A nanobody against the RNA polymerase subunit RPABC1

This site on flowering-plant RPABC1, a subunit shared by RNA polymerases I, II and III, sets nonpolar side chains beside charged ones. A binder has to cover the former without stripping the latter of water and leaving them unpaired.

Target sequence: MASDGDNKRLFRVRRTVLQMLGDRGYSVKDEEIKMKLGNATNGIFVLQKALTGPARTEVAQSKKYHLEVFQEGELLVNITEHHLVPKHELLSDEEKKELLQKYTAHETQLPRIQLTDPVARYYGMKRGQVVKITRQSEVAGEYVTYRYVM

Starting nanobody: QVQLVESGGGLVQPGGSLRLSCAASGFTSSIAIMAWFRQAPGKEREGVSWLDLEDGRTTYVDSVKDRFTISRHNANNTVYLQMNMLKPEDTAIYYCAAGTYDYPSPFPSAYEYWGQGTQVTVSS

The predicted pose of the binder on its target:
């Protein structure tokens, strides 16, 4: 039996998960999202409590599955809607190649974003991807930077 | 190892001022941003102010804008938070944080290094 406060919390978590999946490019409905994630190698778990150290290690070491674990608390709000969070857009592999060719650059010359960054986790970023960040400056207006996911 | 130690907290009357210090040791070139967070009793830790270590850009939450100033001494690893016109709602434990990605993330999980905190109490 869930209290009224528990129902509001679950609604907020569910809303954020749906927004997150939509922002990742999935076509989502209010219905059973798990059956629409493609093959069985990707999973998102939402837990009420943090994993133990050994369990975190086991999830991180999986080579067969890409498993993502979130606590409910971190999904109560959509972090990408915060006014201090700039726009992040993952580049496709083709866009990444075009970017590096245009600037005659290697990916190791880009500044980095860690897989543990809250925005990297929101978008399910993977090691080796490049993210485009669009920021606002009072002096320059809109400007773009890029970061390599590690 | 990066270590952060805050100091300068205390009890102050409304309208008063305090200057917090965050002394960093073990700093590496990968640290790109330093920030102040605060946690009032019964509330979540929240971001207050940010200093980009590469270009010196500062960011503030609206509730402290024009009252608080984040800065650093040029040649040292000390970051300051000058707090003026203090209000009772500024009462909190203030934490120094450091991270490797220089956008001013309001989320504590974006920061790898934290100090132990220093208490600021604003009491009429």
């Amino acid at each position: 039996m869930a209290s009224d406060g528990d129902n509001k919390r679950l609604f907020r978590v569910r809303r954020t998960v749906l927004q997150m999946l939509g922002d990742r490019g999935y076509s989502v409905k209010d219905e059973e999202i798990k059956m629409k994630l493609g093959n069985a190698t990707n999973g998102i778990f939402v837990l009420q409590k943090a994993l133990t150290g050994p369990a975190r290690t086991e999830v991180a070491q999986s080579k067969k599955y890409h498993l993502e674990v979130f606590q409910e608390g971190e999904l109560l709000v959509n972090i990408t809607e915060h006014h201090l969070v700039p726009k992040h857009e993952l580049l496709s592999d083709e866009e990444k190649k075009e970017l590096l060719q245009k600037y005659t650059a290697h990916e190791t010359q880009l500044p980095r974003i860690q897989l543990t960054d809250p925005v990297a986790r929101y978008y399910g970023m993977k090691r080796g991807q490049v993210v485009k960040i669009t920021r606002q400056s009072e002096v320059a207006g809109e400007y773009v930077t890029y970061r390599y996911v590690m | 190892q990066v270590q952060l130690v805050e100091s300068g907290g205390g009890l102050v009357q409304p309208g008063g001022s305090l200057r917090l210090s965050c002394a960093a040791s073990g700093f590496t070139s990968s640290i790109a941003i330093m920030a102040w967070f605060r946690q009032a009793p019964g509330k979540e830790r929240e971001g207050v102010s940010w200093l980009d270590l590469e270009d010196g850009r500062t960011t503030y939450v609206d509730s402290v804008k024009d009252r608080f100033t984040i800065s650093r001494h040029n040649a040292n690893n000390t970051v300051y938070l000058q707090m003026n016109m203090l209000k009772p709602e500024d009462t909190a434990i203030y934490y120094c944080a450091a991270g490797t990605y220089d956008y001013p993330s309001p989320f504590p999980s974006a920061y790898e290094y934290w100090g132990q905190g220093t208490q600021v109490t604003v009491s009429s």

All structures and binding outcomes here come from computation, and none is measured. Numbering is sequential along each chain. Each design mutates the template, meaning the best nanobody so far.

Design 1 makes Tyr101→Val and Tyr103→Trp in CDR3. Tyr101 hydrogen-bonds to target His88 and lies against Ile113 and Arg147, while Tyr103 covers target Val85 and Pro86. Predicted binding is greatly reduced. No reliable pose emerges, so either the smaller residue at 101 or the larger ring at 103 could be responsible.

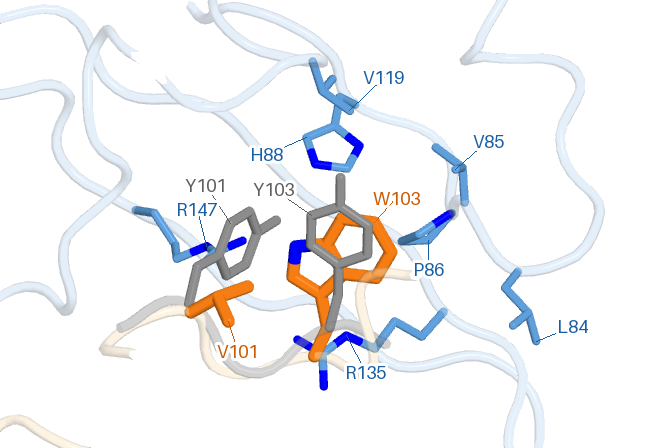
Tyr101→Val and Tyr103→Trp, with old side chains gray, new ones orange, and target residues including Val85, Pro86 and His88 blue. These views use one predicted model apiece and draw its polar contacts as dashes; a bond that most other predictions lack is treated as absent in the text.

Design 2 pairs Thr100→Ser with Tyr101→Asp. Thr100 grazes target Gln114 and Arg147, and Tyr101 bonds to target His88. This is a poorer predicted binder, with uncertain placement. Partly burying a charge in place of the ring may be costly.

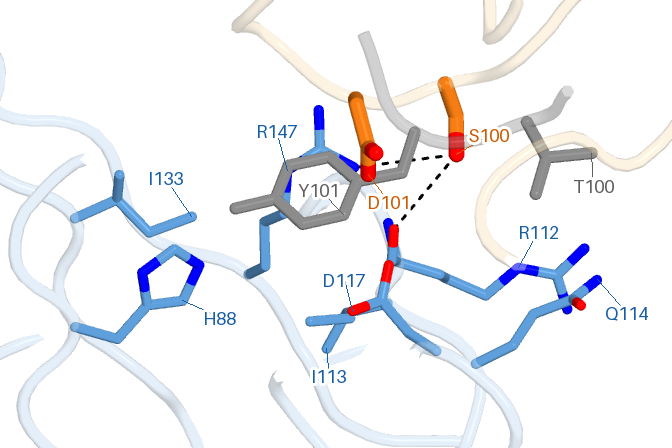
Thr100→Ser and Tyr101→Asp near target His88, Gln114 and Arg147.

Design 3 carries Pro106→Ser and Ser109→Met. The proline rests on target His82, Leu84 and Val85, and the serine skims Thr116 and Pro118. Predicted binding falls sharply. The complex is ill defined, perhaps because position 106 loses both nonpolar surface and backbone rigidity.

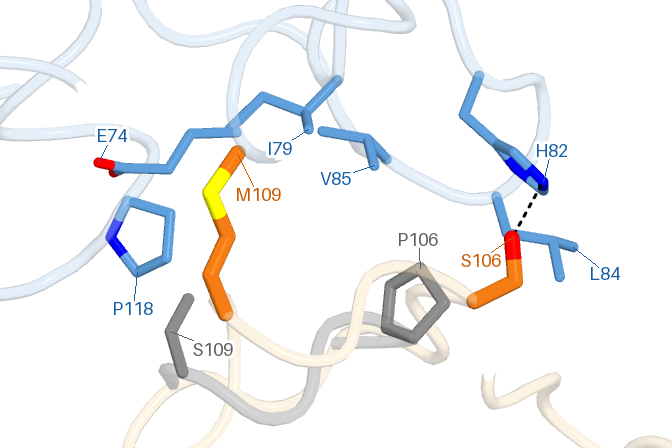
Pro106→Ser and Ser109→Met with target His82, Leu84, Val85 and Pro118.

Design 4 introduces Pro104→Val and Phe107→Ser. Pro104 just reaches target Leu84, whereas Phe107 nestles against target Ile79, Val85 and Pro118. The result is a much poorer predicted binder. It finds no dependable pose, plausibly because a small hydroxyl cannot replace a ring on that greasy patch.

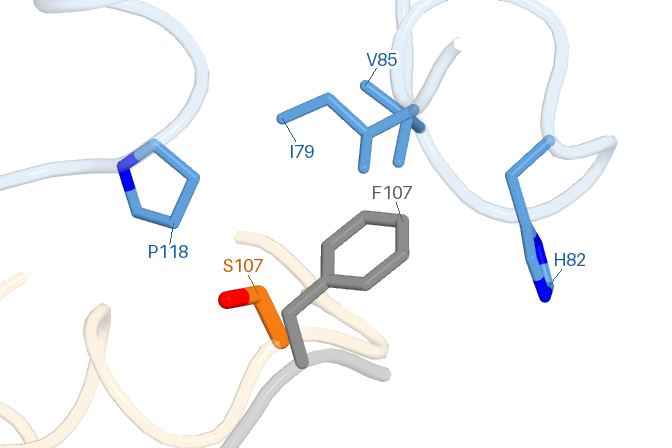
Phe107→Ser facing target Ile79, Val85 and Pro118.

Design 5 combines Ser109→Lys and Tyr111→Phe. Ser109 brushes target Thr116 and Pro118, and Tyr111 has no lasting partner. Predicted binding is improved, and this becomes the template. Lys109 lies on target Pro118, and the nanobody's Tyr101 gains packing against target His88. Lysine's hydrocarbon stem may repay the cost of approaching the target's positive Arg121, though Phe111 could help indirectly.

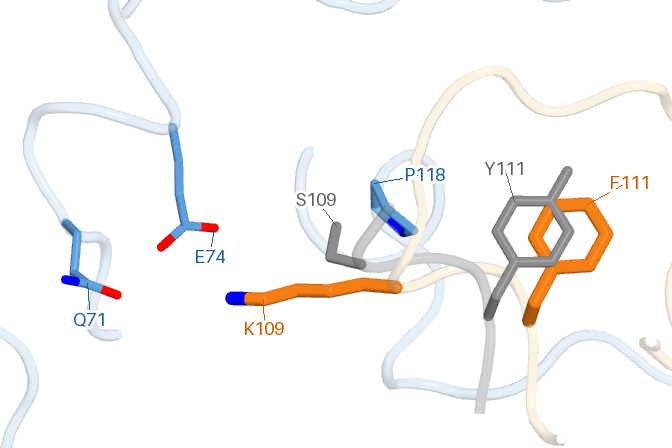
Ser109→Lys and Tyr111→Phe with target Gln71, Glu74 and Pro118.

Design 6 makes Tyr103→Glu and Pro106→His, where the old rings together cover target His82, Leu84, Val85 and Pro86. Predicted binding is strongly reduced. No clear arrangement appears, and more polar groups probably suit this largely nonpolar stretch badly.

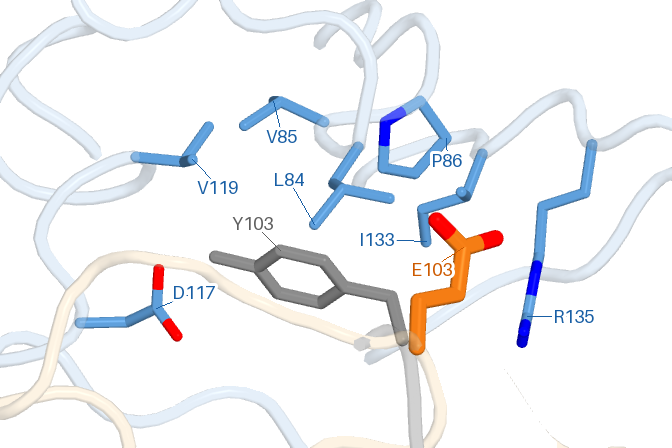
Tyr103→Glu, overlaid on the template's pose, beside target Val85, Pro86 and Asp117.

Design 7 tries Tyr103→Lys with Ala110→Gly. The tyrosine sits on target Val85 and Pro86, and the alanine lightly meets Asp117 and Pro118. It is a far poorer predicted binder, without a settled pose. Designs with either charge at 103 have now lost, suggesting that the missing ring matters, although glycine may also loosen the loop.

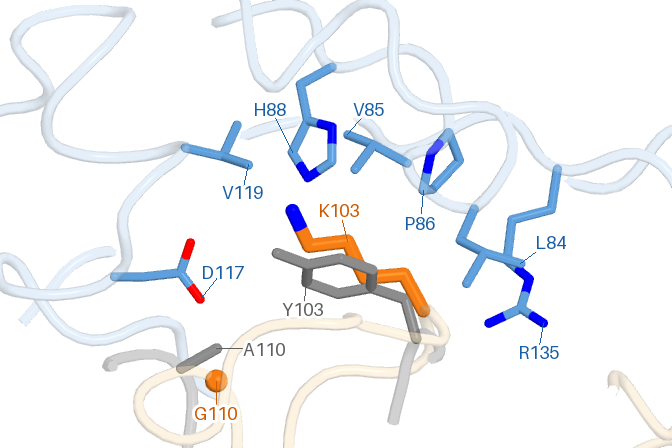
Tyr103→Lys and Ala110→Gly with target Val85, Pro86 and Asp117.

Design 8 has Tyr103→Trp and Phe107→Ile, replacing two rings that share target Val85. Predicted binding drops steeply, and the new contacts cannot be assigned. Both replacements are hydrophobic, so shape seems to count as well.

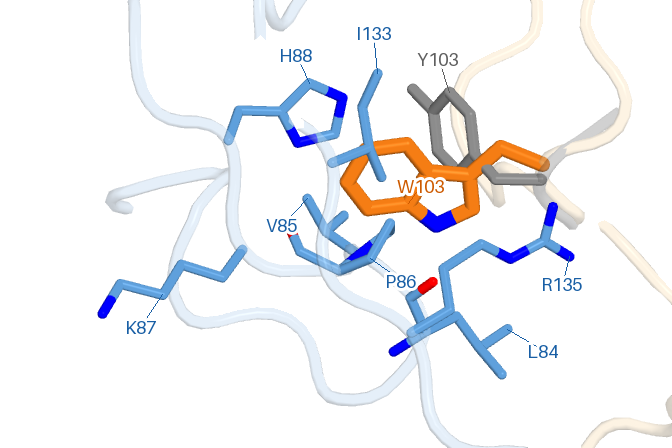
Tyr103→Trp, overlaid on the template's pose, near target Val85, Pro86 and His88.

Design 9 applies Tyr101→Glu and Tyr103→Glu. The first tyrosine touches target His88, Ile113, Ile133 and Arg147, and the second Val85 and Pro86. Predicted binding is much reduced. With no credible pose, the likely reading is that nearby target arginines cannot compensate for two carboxylates on nonpolar surface.

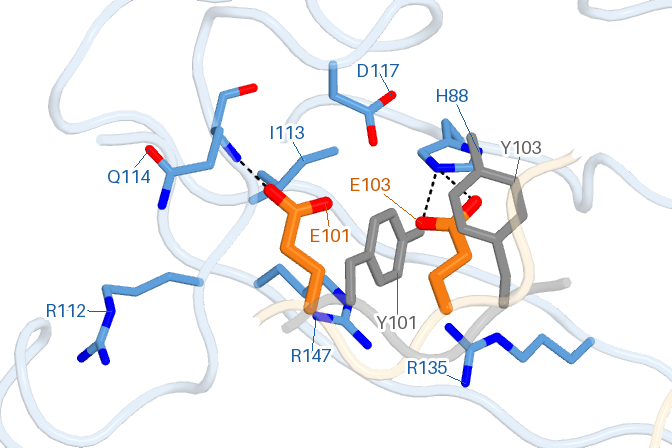
Tyr101→Glu and Tyr103→Glu among target His88, Asp117, Arg135 and Arg147.

Design 10 joins Asp102→Met to Ala110→Leu. Asp102 forms salt bridges with target Arg135 and Arg147, and its backbone bonds to Arg135. Ala110 grazes target Asp117 and Pro118. A much poorer predicted binder results, its position unresolved. Lost charge pairing or added bulk at either site could explain it.

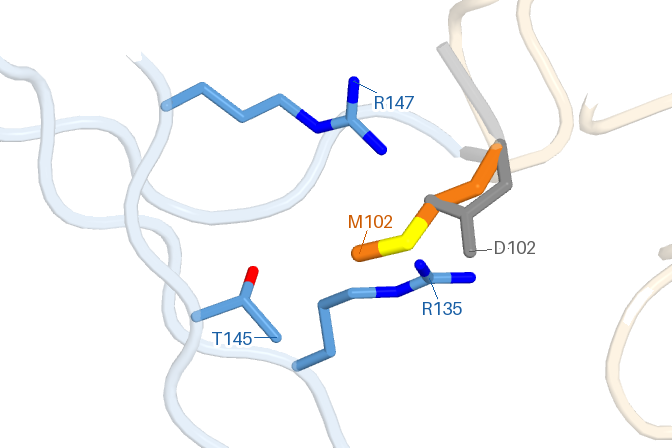
Asp102→Met, overlaid on the template's pose, by target Arg135, Thr145 and Arg147.

Design 11 makes Tyr101→Thr and Asp102→Gly, replacing the ring against target His88 and the carboxylate between target Arg135 and Arg147. It is a better predicted binder and becomes the template. Thr101 only brushes target Asp117 and Arg147, while Gly102 keeps the backbone bond to Arg135. Elsewhere in the nanobody, Asp52 gains a salt bridge to target Arg135, Thr100 bonds to the backbone of target Arg112, and Tyr103 reaches target His88. Smaller side chains may let the loops settle differently, and Asp102's salt bridges appear dispensable in this combination.

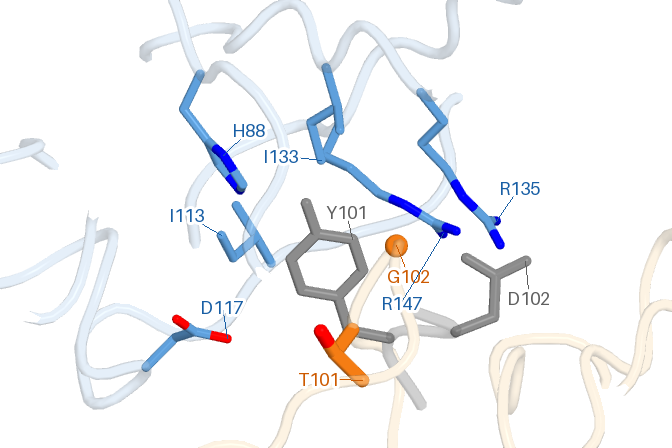
Tyr101→Thr and Asp102→Gly with target His88, Arg135 and Arg147.

Design 12 carries Gly102→Asn and Pro106→Lys. The glycine backbone bonds to target Arg135, and the proline meets His82, Leu84 and Val85. Predicted binding is greatly reduced, leaving no trustworthy pose. Both old residues have unusual backbone preferences that the loop may need.

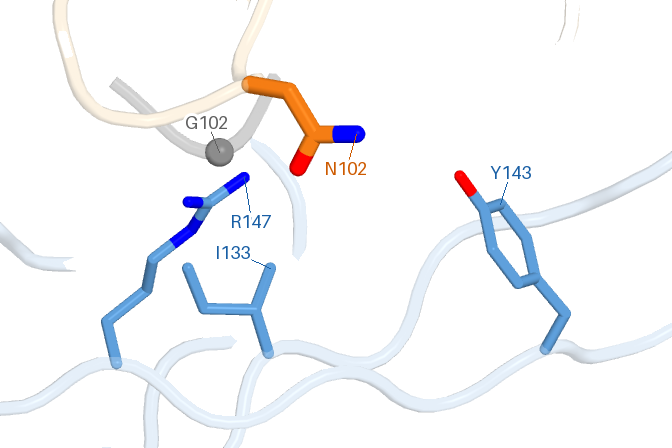
Gly102→Asn, overlaid on the template's pose, near target Ile133, Tyr143 and Arg147.

Design 13 combines Asp55→Lys in CDR2 with Ala110→Ile. Asp55 scarcely reaches target Tyr143, and Ala110 skims target Asp117 and Pro118. Predicted binding falls a long way, and placement is uncertain. Such light contacts do not explain the loss, though repulsion from target arginines or crowding at 110 might.

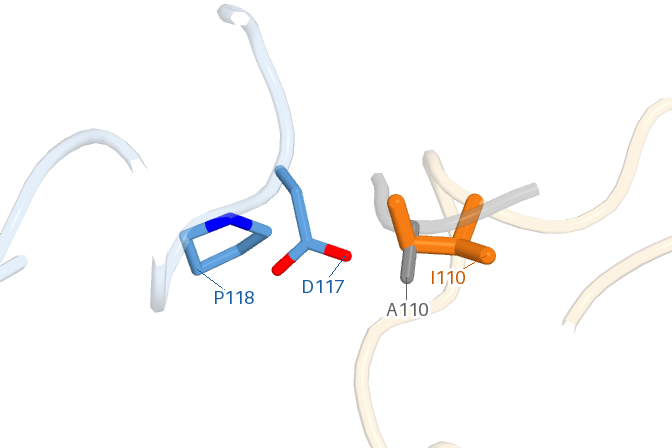
Ala110→Ile beside target Asp117 and Pro118.

Design 14 introduces Tyr103→Gly and Phe107→Tyr. Tyr103 covers target Val85, Pro86 and His88, and Phe107 covers target Ile79, Val85 and Pro118. This is a far poorer predicted binder with no definite pose. Glycine probably leaves a gap, and the added hydroxyl may lack a partner.

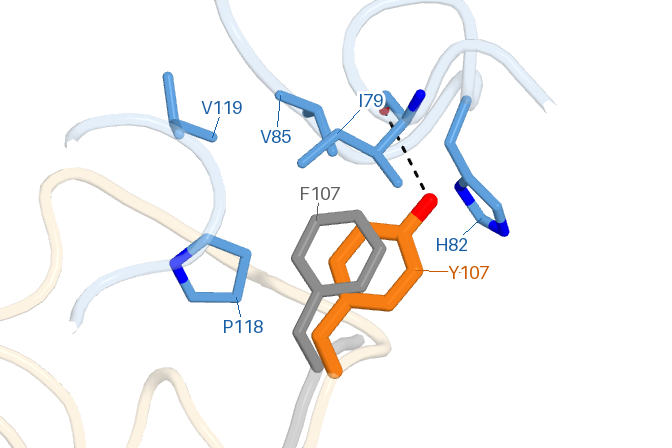
Phe107→Tyr against target Ile79, Val85 and Pro118.

Design 15 makes Thr59→Ile and Thr100→Ser. Thr59 grazes target Leu84. Thr100 hydrogen-bonds to the backbone of target Arg112 and, through its own backbone, to target Arg147. Predicted binding is improved, and both mutations enter the template. The new residues keep those contacts, Tyr103 gains a hydrogen bond to target Asp117, and Lys109 trades target Pro118 for packing and a backbone bond with Thr116. A small loop adjustment seems likely, though neither mutation can be credited alone. Serine's acceptance here points to Asp101 as the trouble in design 2.

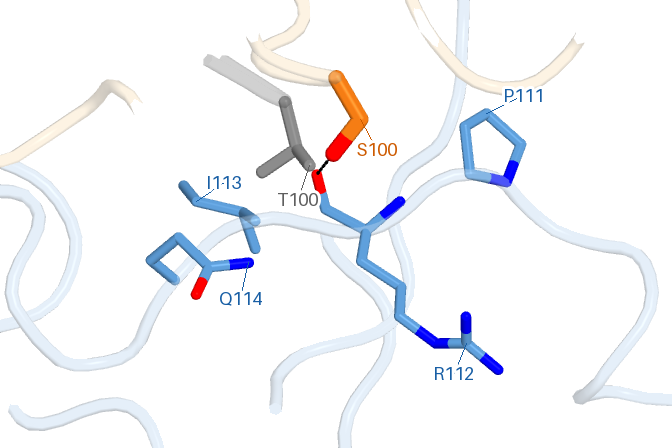
Thr100→Ser alongside target Arg112, Ile113 and Gln114.

Design 16 pairs Glu54→Leu with Asp55→Glu. Both old residues now form salt bridges with target Arg135, and Glu54 also with Arg147. Predicted binding is essentially unchanged, so the template stays. Glu55 leans on target Tyr143 and Leu54 just touches it, which perhaps offsets the lost bridges.

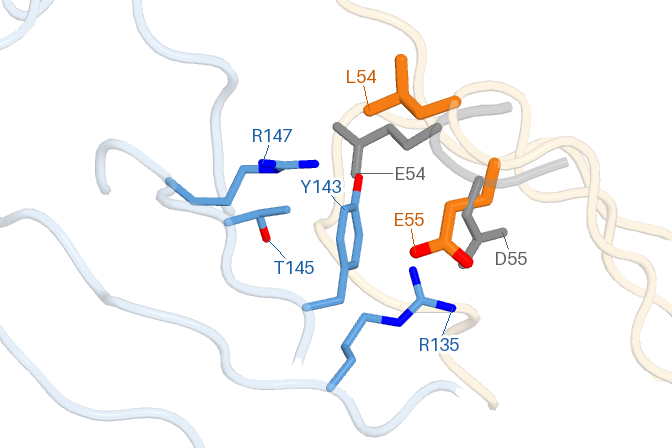
Glu54→Leu and Asp55→Glu near target Arg135, Tyr143 and Arg147.

Design 17 tries Ser100→Trp and Phe107→Leu. The serine bonds to target Arg112 and Arg147, and the phenylalanine rests on Ile79, Val85 and Pro118. Predicted binding is sharply reduced, with no convincing complex. Tryptophan may crowd a tight polar site, while leucine may underfill the patch.

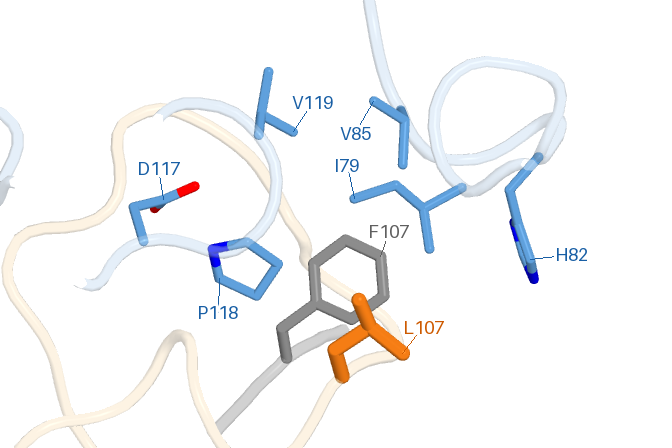
Phe107→Leu with target Ile79, Val85 and Pro118.

Design 15 is the best overall and a far better predicted binder than the start. It carries Thr59→Ile, Thr100→Ser, Tyr101→Thr, Asp102→Gly, Ser109→Lys and Tyr111→Phe, and its interface is modelled with confidence.

Final nanobody: QVQLVESGGGLVQPGGSLRLSCAASGFTSSIAIMAWFRQAPGKEREGVSWLDLEDGRTIYVDSVKDRFTISRHNANNTVYLQMNMLKPEDTAIYYCAAGSTGYPSPFPKAFEYWGQGTQVTVSS

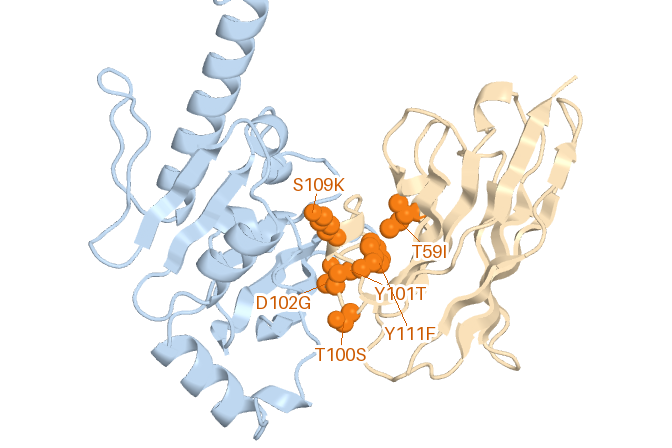
The final complex, with the target pale blue, the nanobody pale orange and side chains that differ from the start as orange spheres.

The predictions favor three nanobody rings on the target's nonpolar surface: Tyr103 on Val85, Pro86 and His88, with a hydrogen bond to Asp117; Pro106 on His82 and Leu84; and Phe107 on Ile79, Val85 and Pro118. Every design altering one of them fares much worse, although each also carries a second mutation. The nanobody's Trp50 adds cover on target Leu84 but is untested.

On the polar side, they favor small residues at nanobody positions 100 to 102, whose backbones bond to target Arg135 and Arg147. Acidic CDR2 residues pair with those arginines, with some latitude at 54 and 55, and lysine suits 109. The choices to avoid, on the evidence of paired mutations, are acids at 101, lysine at 55, bulk at 100, 102 or 110, and any replacement of the three rings, even by another hydrophobic side chain.